The binder covers a helical surface near the C-terminal end of a stress responsive protein from Streptomyces sp. CB01881. Alanines, a proline and phenylalanines make up much of this patch, with polar and charged side chains scattered among them.

Target sequence: MQDHWSHGGTLRHRRGPGTGPRRSGIQRRDGAVPSFEEKAMIFHINRLTPKPDLSEEQLKACLDLLRQVGETCPAVKSYVVGPHPTGGFAYGAVFVIEDLDGYHEYLNHPAHVRLELEGIGYLARFEAFDITDSADPEIKAKIEQVQARHFAEHPEIAALVAQAASFTRPGGEDTTTPSS

Starting binder sequence: SVMDFVFKAKEMSIEENKELIKISEKLIKILEKEVEKLEKAGDKEKAEKVEEALQMVKTAYNVLKIMYIAKLD

Predicted starting complex, target first:
Amino acid sequence: MQDHWSHGGTLRHRRGPGTGPRRSGIQRRDGAVPSFEEKAMIFHINRLTPKPDLSEEQLKACLDLLRQVGETCPAVKSYVVGPHPTGGFAYGAVFVIEDLDGYHEYLNHPAHVRLELEGIGYLARFEAFDITDSADPEIKAKIEQVQARHFAEHPEIAALVAQAASFTRPGGEDTTTPSS
Amino acid sequence: SVMDFVFKAKEMSIEENKELIKISEKLIKILEKEVEKLEKAGDKEKAEKVEEALQMVKTAYNVLKIMYIAKLD
Repeated sequence: MQDHWSHGGTLRHRRGPGTGPRRSGIQRRDGAVPSFEEKAMIFHINRLTPKPDLSEEQLKACLDLLRQVGETCPAVKSYVVGPHPTGGFAYGAVFVIEDLDGYHEYLNHPAHVRLELEGIGYLARFEAFDITDSADPEIKAKIEQVQARHFAEHPEIAALVAQAASFTRPGGEDTTTPSS
Repeated sequence: SVMDFVFKAKEMSIEENKELIKISEKLIKILEKEVEKLEKAGDKEKAEKVEEALQMVKTAYNVLKIMYIAKLD
């Protein structure tokens, strides 16, 4: 949340408040408080538990794969990687992504591709999901489409994720984990 | 191999893909019940073999779902 959306904003702002009729033929368009949809963000969240037999070096490598995505991918505006104190997992990550185009860039960025190719093997348990303040009723389907395009473009990753999803997902929802 | 199936799922028609998803869902339910039955009967060796088959079907199902969604647009 945040405050997040558009508000530094107040308005530009009528400086001519009421005062004067029209001024020179330009108006200050104010009222255009940007709609909240213009500021809708996508928070991509991972929860994970490494395999119990990882060395400390392997655990650091696993978490560093996540950190490298946040450090190097321009589409990630902010990120957190660290312990996850609740929920039955050990660690978590949040990646803040501006929109669906940014989500596509995030998924296909070399650091994220490396995370997928090298990181899935470290995990005993993994869950990914998105939180968004988008008002678009189709946003879930659009996120799923972006994820599916990523996997169609990367058959080797699709194969890895398909195999991992059948082992690491504890049930509940559809088992495709499109957000990896 | 799983890679070969990924390419087959990518190339199949959307209609065939959808039908295979339906078949896979039914088969998964059947195999899950069989694993549960064998585990309750104490037949761990057979339960493990059926579990291996179940995981192969779940993998194929996941591939089919991914490629189906990619075809919707």

The design is a 73-residue minibinder whose first and third helices face the target. The covered surface runs from Glu144 to Phe167, and any residue numbered above 73 is the target's. All structures and binding effects here are computed, and however believable, none has been measured. Each mutant is built on and compared with the current lead, initially the starting design.

## Lys49Ile and Lys65His

What do Lys49Ile and Lys65His do in helix 3, where neither lysine touches the target consistently? The pair is predicted to be harmful. The mutant has no reliable bound model, and the original contacts don't explain why.

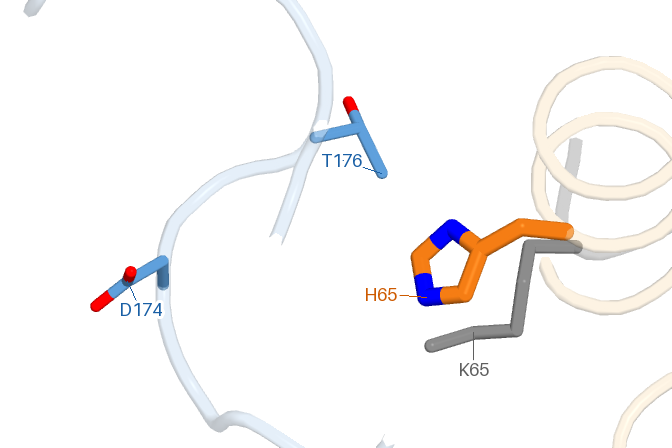
Lys65His near the target's Asp174 and Thr176, with the old side chain in gray, the new one in orange and target residues in blue. In every panel, a dashed line is a polar contact in that particular model; the text counts only contacts that most of the models share.

## Lys10Asn, Val63Leu and Lys65Leu

Lys10 hydrogen-bonds to the backbone of the target's Ala152, Val63 grazes Ala162, and Lys65 has no lasting partner. How do Lys10Asn, Val63Leu and Lys65Leu fare together? They bring a predicted loss, with an uncertain placement on the target. Asparagine may be too short to reach Ala152, though any of the three could be responsible.

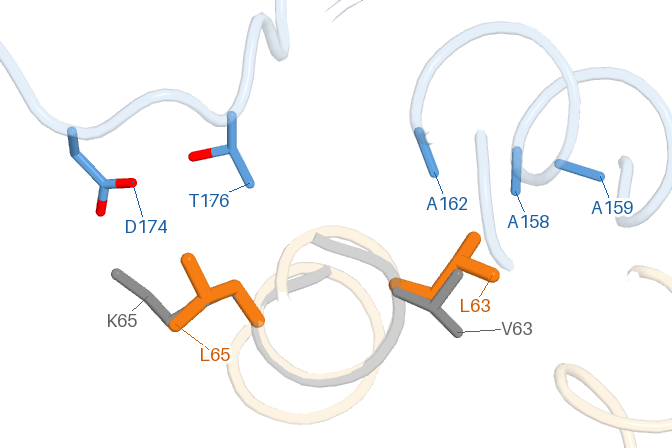
Val63Leu and Lys65Leu overlaid on the earlier pose, with the target's Ala158, Ala159, Ala162, Asp174 and Thr176.

## Phe7Leu, Tyr61Arg and Met67Lys

Phe7 rests on the target's Pro155 and Met67 on Ala152, while Tyr61 makes no regular contact. What follows from Phe7Leu, Tyr61Arg and Met67Lys? The prediction is that they are harmful, and no convincing complex emerges. Removing a ring from the proline or putting a charge against the alanine could each weaken nonpolar packing.

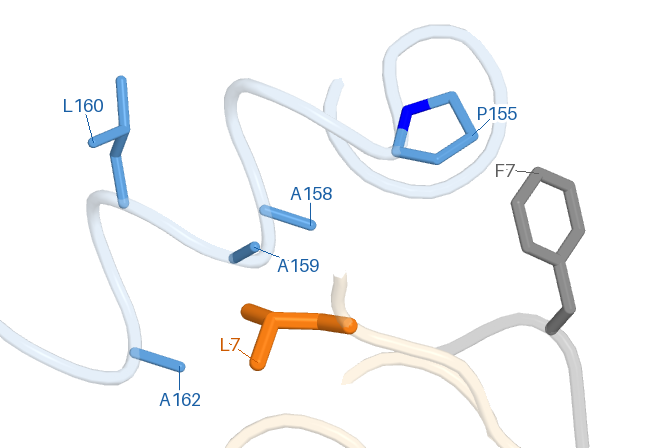
Phe7Leu overlaid on the earlier pose, near the target's Pro155, Ala158 and Ala159.

## Lys10Asp

What happens when Lys10Asp alone replaces the lysine bonded to the target's Ala152 backbone? A large predicted loss follows, without a trustworthy pose. Aspartate cannot donate a hydrogen bond to a backbone carbonyl, and its negative charge may sit poorly near the target's Glu156.

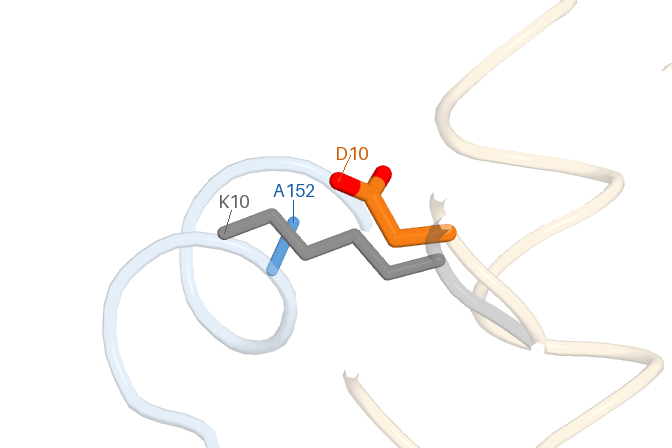
Lys10Asp overlaid on the earlier pose, beside the target's Ala152.

## Gln55Val and Leu72Tyr

Gln55 lies against the target's Phe167, and Leu72, in the binder's tail, brushes Gln145. Do Gln55Val and Leu72Tyr matter? They are predicted to be harmless but no real help, so the current lead stays. Valine still meets Phe167, and Tyr72 forms a backbone hydrogen bond with Gln145 that apparently adds little.

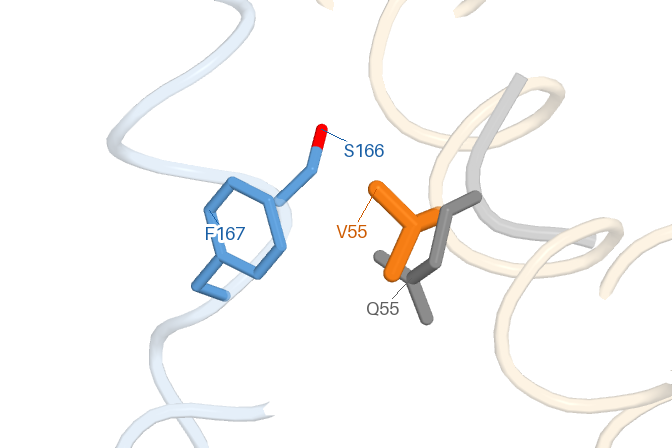
Gln55Val beside the target's Ser166 and Phe167.

## Met3Lys, Lys58Arg and Asp73Glu

Met3 covers the target's Pro155 and Glu156, Lys58 leans on Ser166, and Asp73 touches Gln145 and forms a salt bridge with Arg149. What about Met3Lys, Lys58Arg and Asp73Glu? The predicted effect is neutral, and they are not kept. Lys3 only skims Glu156 and Ala159, Arg58 stays on Ser166, and Glu73 keeps Gln145 but drops the salt bridge. That bridge therefore seems dispensable, unless another change compensates.

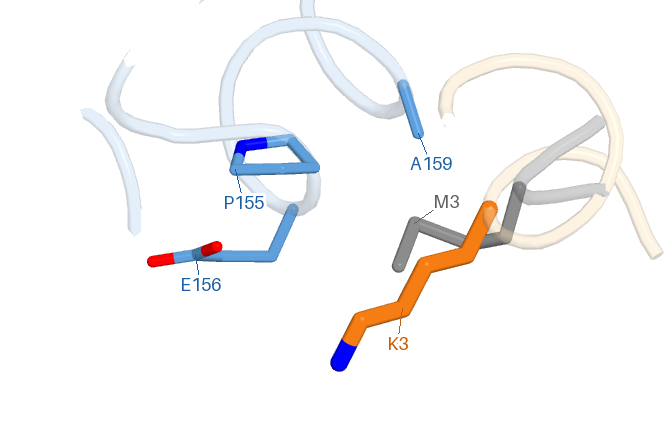
Met3Lys with the target's Pro155, Glu156 and Ala159.

## Met3Leu, Lys58Arg and Met67Phe

Met3 sits on the target's Pro155 and Glu156, Lys58 on Ser166, and Met67 on Ala152. How does the binder respond to Met3Leu, Lys58Arg and Met67Phe? With a predicted gain, and this mutant becomes the current lead. All three keep their partners, although Arg58 approaches the like-charged Arg169 and Lys10 loses its bond to Ala152. Leucine and phenylalanine are less flexible than methionine and may pack at lower cost, but the credit cannot be divided.

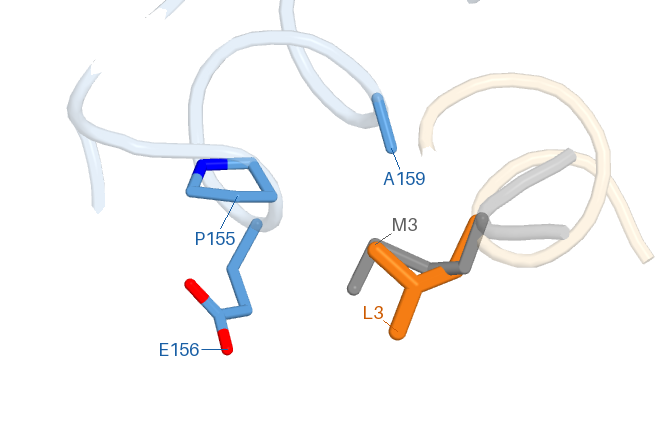
Met3Leu with the target's Pro155, Glu156 and Ala159.

## Val6Ala

Val6, in helix 1, nestles against the target's Pro155 and Ala159. What does Val6Ala do? It is predicted to be harmful, leaving the binding pose in doubt. Those target side chains protrude very little, so alanine probably leaves a gap that valine fills.

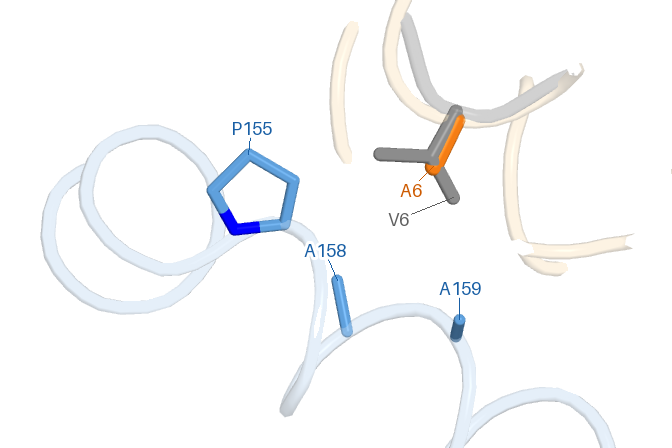
Val6Ala near the target's Pro155, Ala158 and Ala159.

## Ile69Arg

Ile69 contacts the target's Ala148 and makes a backbone hydrogen bond with Gln145. Where does Ile69Arg lead? To a large predicted loss and no dependable complex. A long, charged side chain is likely a poor cover for alanine's methyl group.

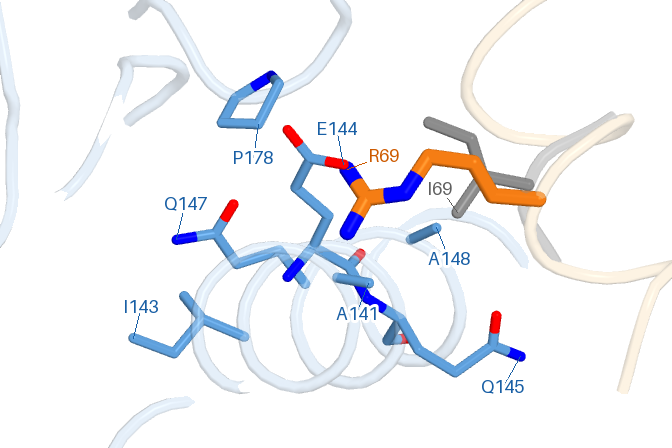
Ile69Arg overlaid on the earlier pose, near the target's Glu144, Gln145 and Ala148.

## Val2Gln and Ile66Phe

Val2 touches the target's Ala159 and Gln163, and Ile66 meets Phe151. What comes of Val2Gln with Ile66Phe? The combination is predicted to be very harmful, and its position on the target is unresolved. Glutamine makes a nonpolar contact polar, while the new ring may crowd Phe151; either could be the cause.

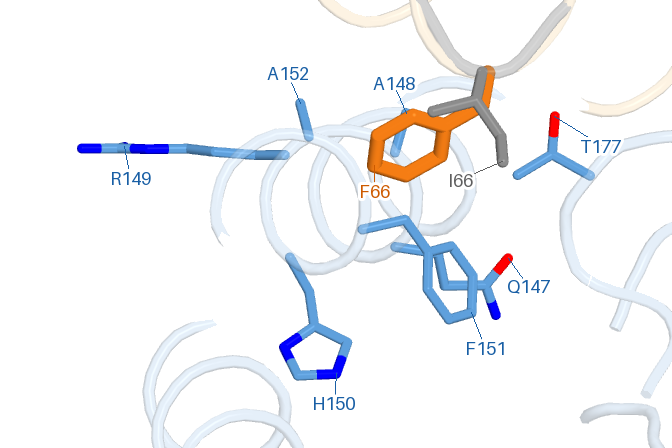
Ile66Phe overlaid on the earlier pose, near the target's Ala148, Phe151 and Ala152.

## Thr59Arg

Thr59 fits against the target's Ala162 and Gln163 and hydrogen-bonds to Ser166. How does Thr59Arg fare? The predicted loss is large, with no credible bound arrangement. Arginine is probably too long to reproduce threonine's close packing and short-range bond.

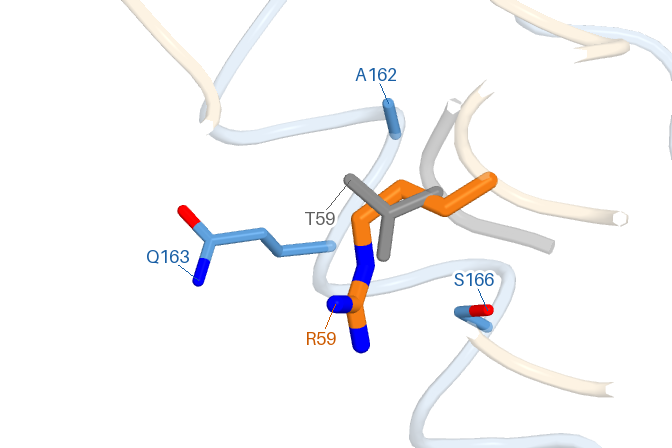
Thr59Arg with the target's Ala162, Gln163 and Ser166.

## Phe7Tyr and Gln55Phe

Phe7 lies on the target's Pro155, and Gln55 on Phe167. What is the effect of Phe7Tyr and Gln55Phe? They are predicted to be helpful, and both join the current lead. Tyr7 stays on the proline, while Phe55 spreads across Gln163, Ser166 and Phe167, although Ile69's backbone bond to Gln145 disappears. The broader coverage is a plausible reason, but neither substitution is tested alone.

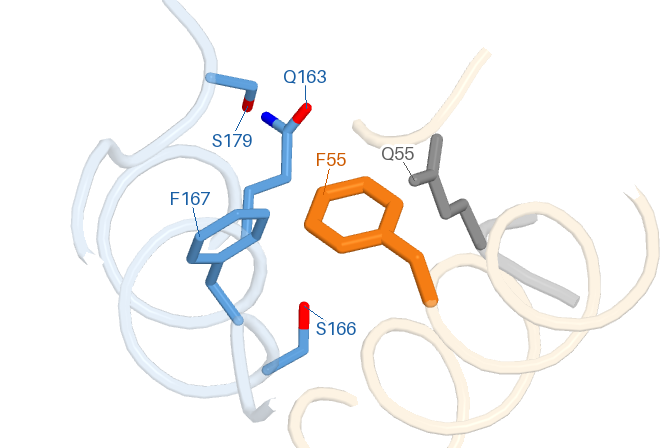
Gln55Phe with the target's Gln163, Ser166 and Phe167.

## Phe55Trp, Arg58Pro and Thr59Asn

Phe55 spans the target's Gln163, Ser166 and Phe167, Arg58 touches Ser166, and Thr59 bonds to Ser166 while contacting Ala162 and Gln163. What if Phe55Trp, Arg58Pro and Thr59Asn arrive together? The result is a large predicted loss. Trp55 merely grazes Gln163 and Ala165, Pro58 has no stable contact, and Asn59 bonds to the backbone of Ala162, which the binder's Asn62 now leaves. Proline may also distort helix 3, so there are several suspects.

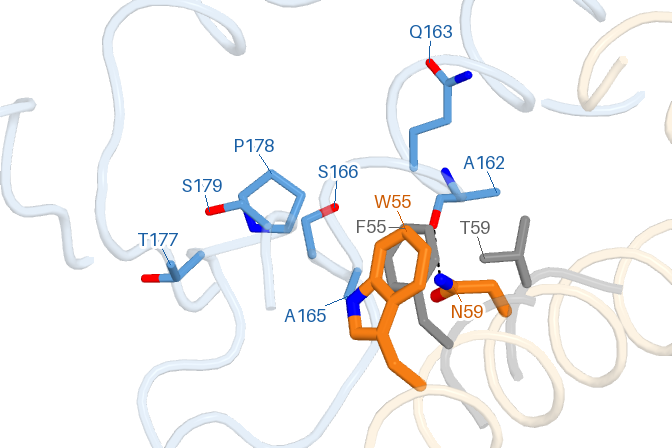
Phe55Trp and Thr59Asn near the target's Ala162, Gln163, Ala165 and Ser166.

## Thr59Leu

What does Thr59Leu do to the residue that lies on the target's Ala162 and Gln163 and bonds to Ser166? It is predicted to be harmful. Leucine keeps the packing but cannot make that bond. Asn62 again loses Ala162, and Leu3 shifts from Pro155 to Ala159. Lys10 and Ile69 regain their hydrogen bonds, apparently not enough to compensate. Threonine's small size and hydroxyl both seem to matter.

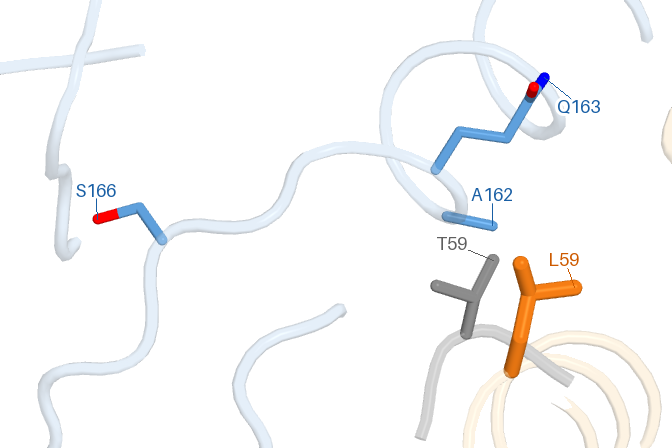
Thr59Leu with the target's Ala162, Gln163 and Ser166.

## Leu20Gly

Leu20 sits in helix 2 and has no sustained contact with the target. What does Leu20Gly change? It brings a large predicted gain and enters the current lead. Gly20 stays clear of the target too, but backbone hydrogen bonds appear from Ile69 to Gln145 and from Ala70 and Leu72 to Arg149. Glycine usually destabilizes helices, yet removing the leucine might let the bundle settle differently. The contacts do not establish a mechanism.

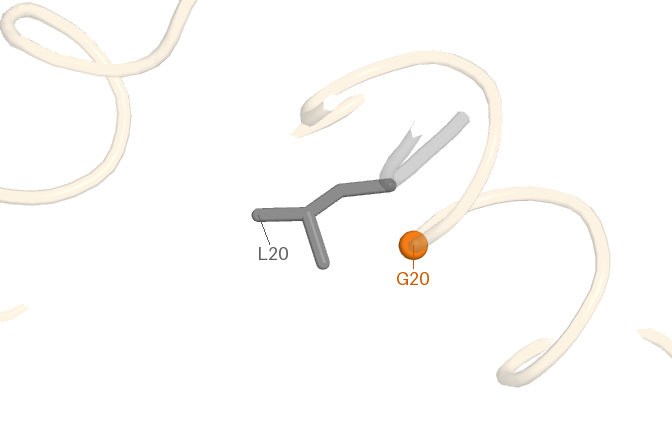
Leu20Gly, with no target residue near enough to be drawn.

## Phe67Arg

Phe67 covers the target's Ala152. What is the verdict on Phe67Arg? It is predicted to be very harmful, and no well-defined complex results. This spot probably needs a nonpolar partner, which also fits the loss in the earlier mutant containing Met67Lys.

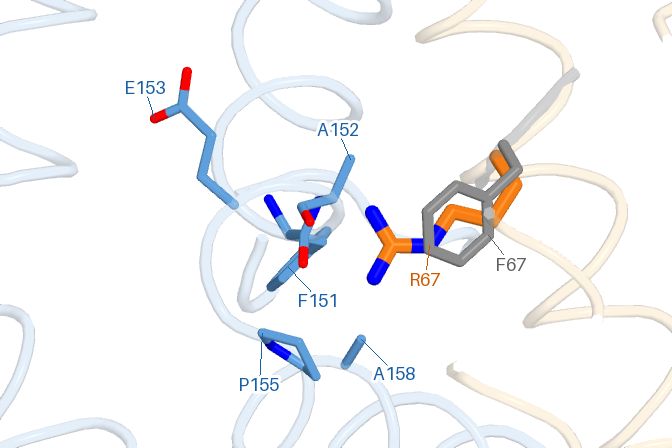
Phe67Arg overlaid on the earlier pose, near the target's Phe151, Ala152 and Pro155.

## Ile66Val

Ile66 now touches the target's Phe151 and Ala158. Does Ile66Val, one carbon shorter, make a difference? It does, with a large predicted loss. Valine keeps Phe151 but trades Ala158 for Ala148. Together with the mutant containing Ile66Phe, this suggests a need for a closely matched shape.

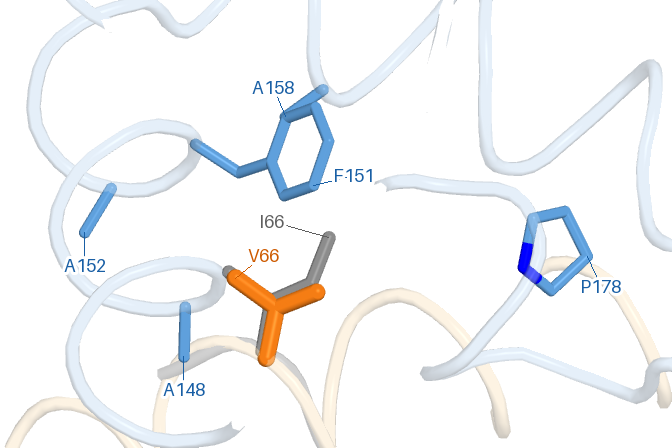
Ile66Val near the target's Ala148, Phe151 and Ala158.

## What this target wants

The best design carries Met3Leu, Phe7Tyr, Leu20Gly, Gln55Phe, Lys58Arg and Met67Phe. It is predicted to bind far better than the start, with a confidently modelled interface.

Its sequence: SVLDFVYKAKEMSIEENKEGIKISEKLIKILEKEVEKLEKAGDKEKAEKVEEALFMVRTAYNVLKIFYIAKLD

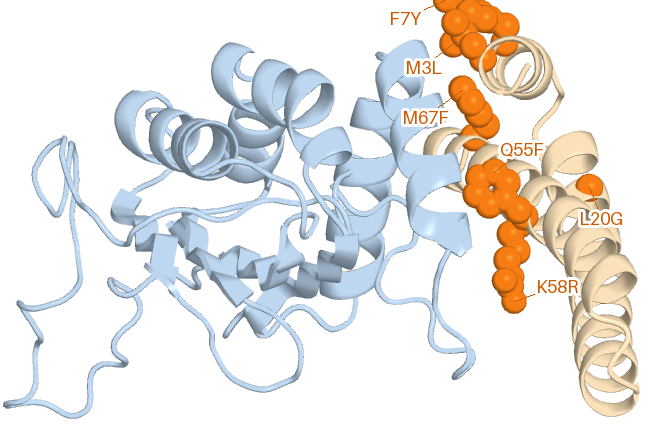
The final complex, with the target in pale blue, the binder in pale orange and the side chains that differ from the start as orange spheres.

The predictions favor well-fitted nonpolar side chains over the target's alanines and rings. In helix 1, Val2, Leu3, Val6 and Tyr7 cover the region from Pro155 to Gln163. In helix 3, Ile66 spans Phe151 and Ala158, Phe67 covers Ala152, and Ile69 and Ala70 meet Ala148. Phe55 extends the interface to Phe167, though support for it, Leu3, Tyr7 and Phe67 comes from combined substitutions.

The favored polar contacts are Thr59's hydroxyl at the target's Ser166, Asn62 at Ala162 and Ser166, and backbone bonds from the binder's C-terminal end to Gln145 and Arg149. Gly20, away from the interface, is also favored, for reasons that remain unclear.

The predictions argue against arginine at binder positions 59, 67 and 69, aspartate at 10, smaller side chains at 6 and 66, and replacing the compact threonine at 59 with something bulkier.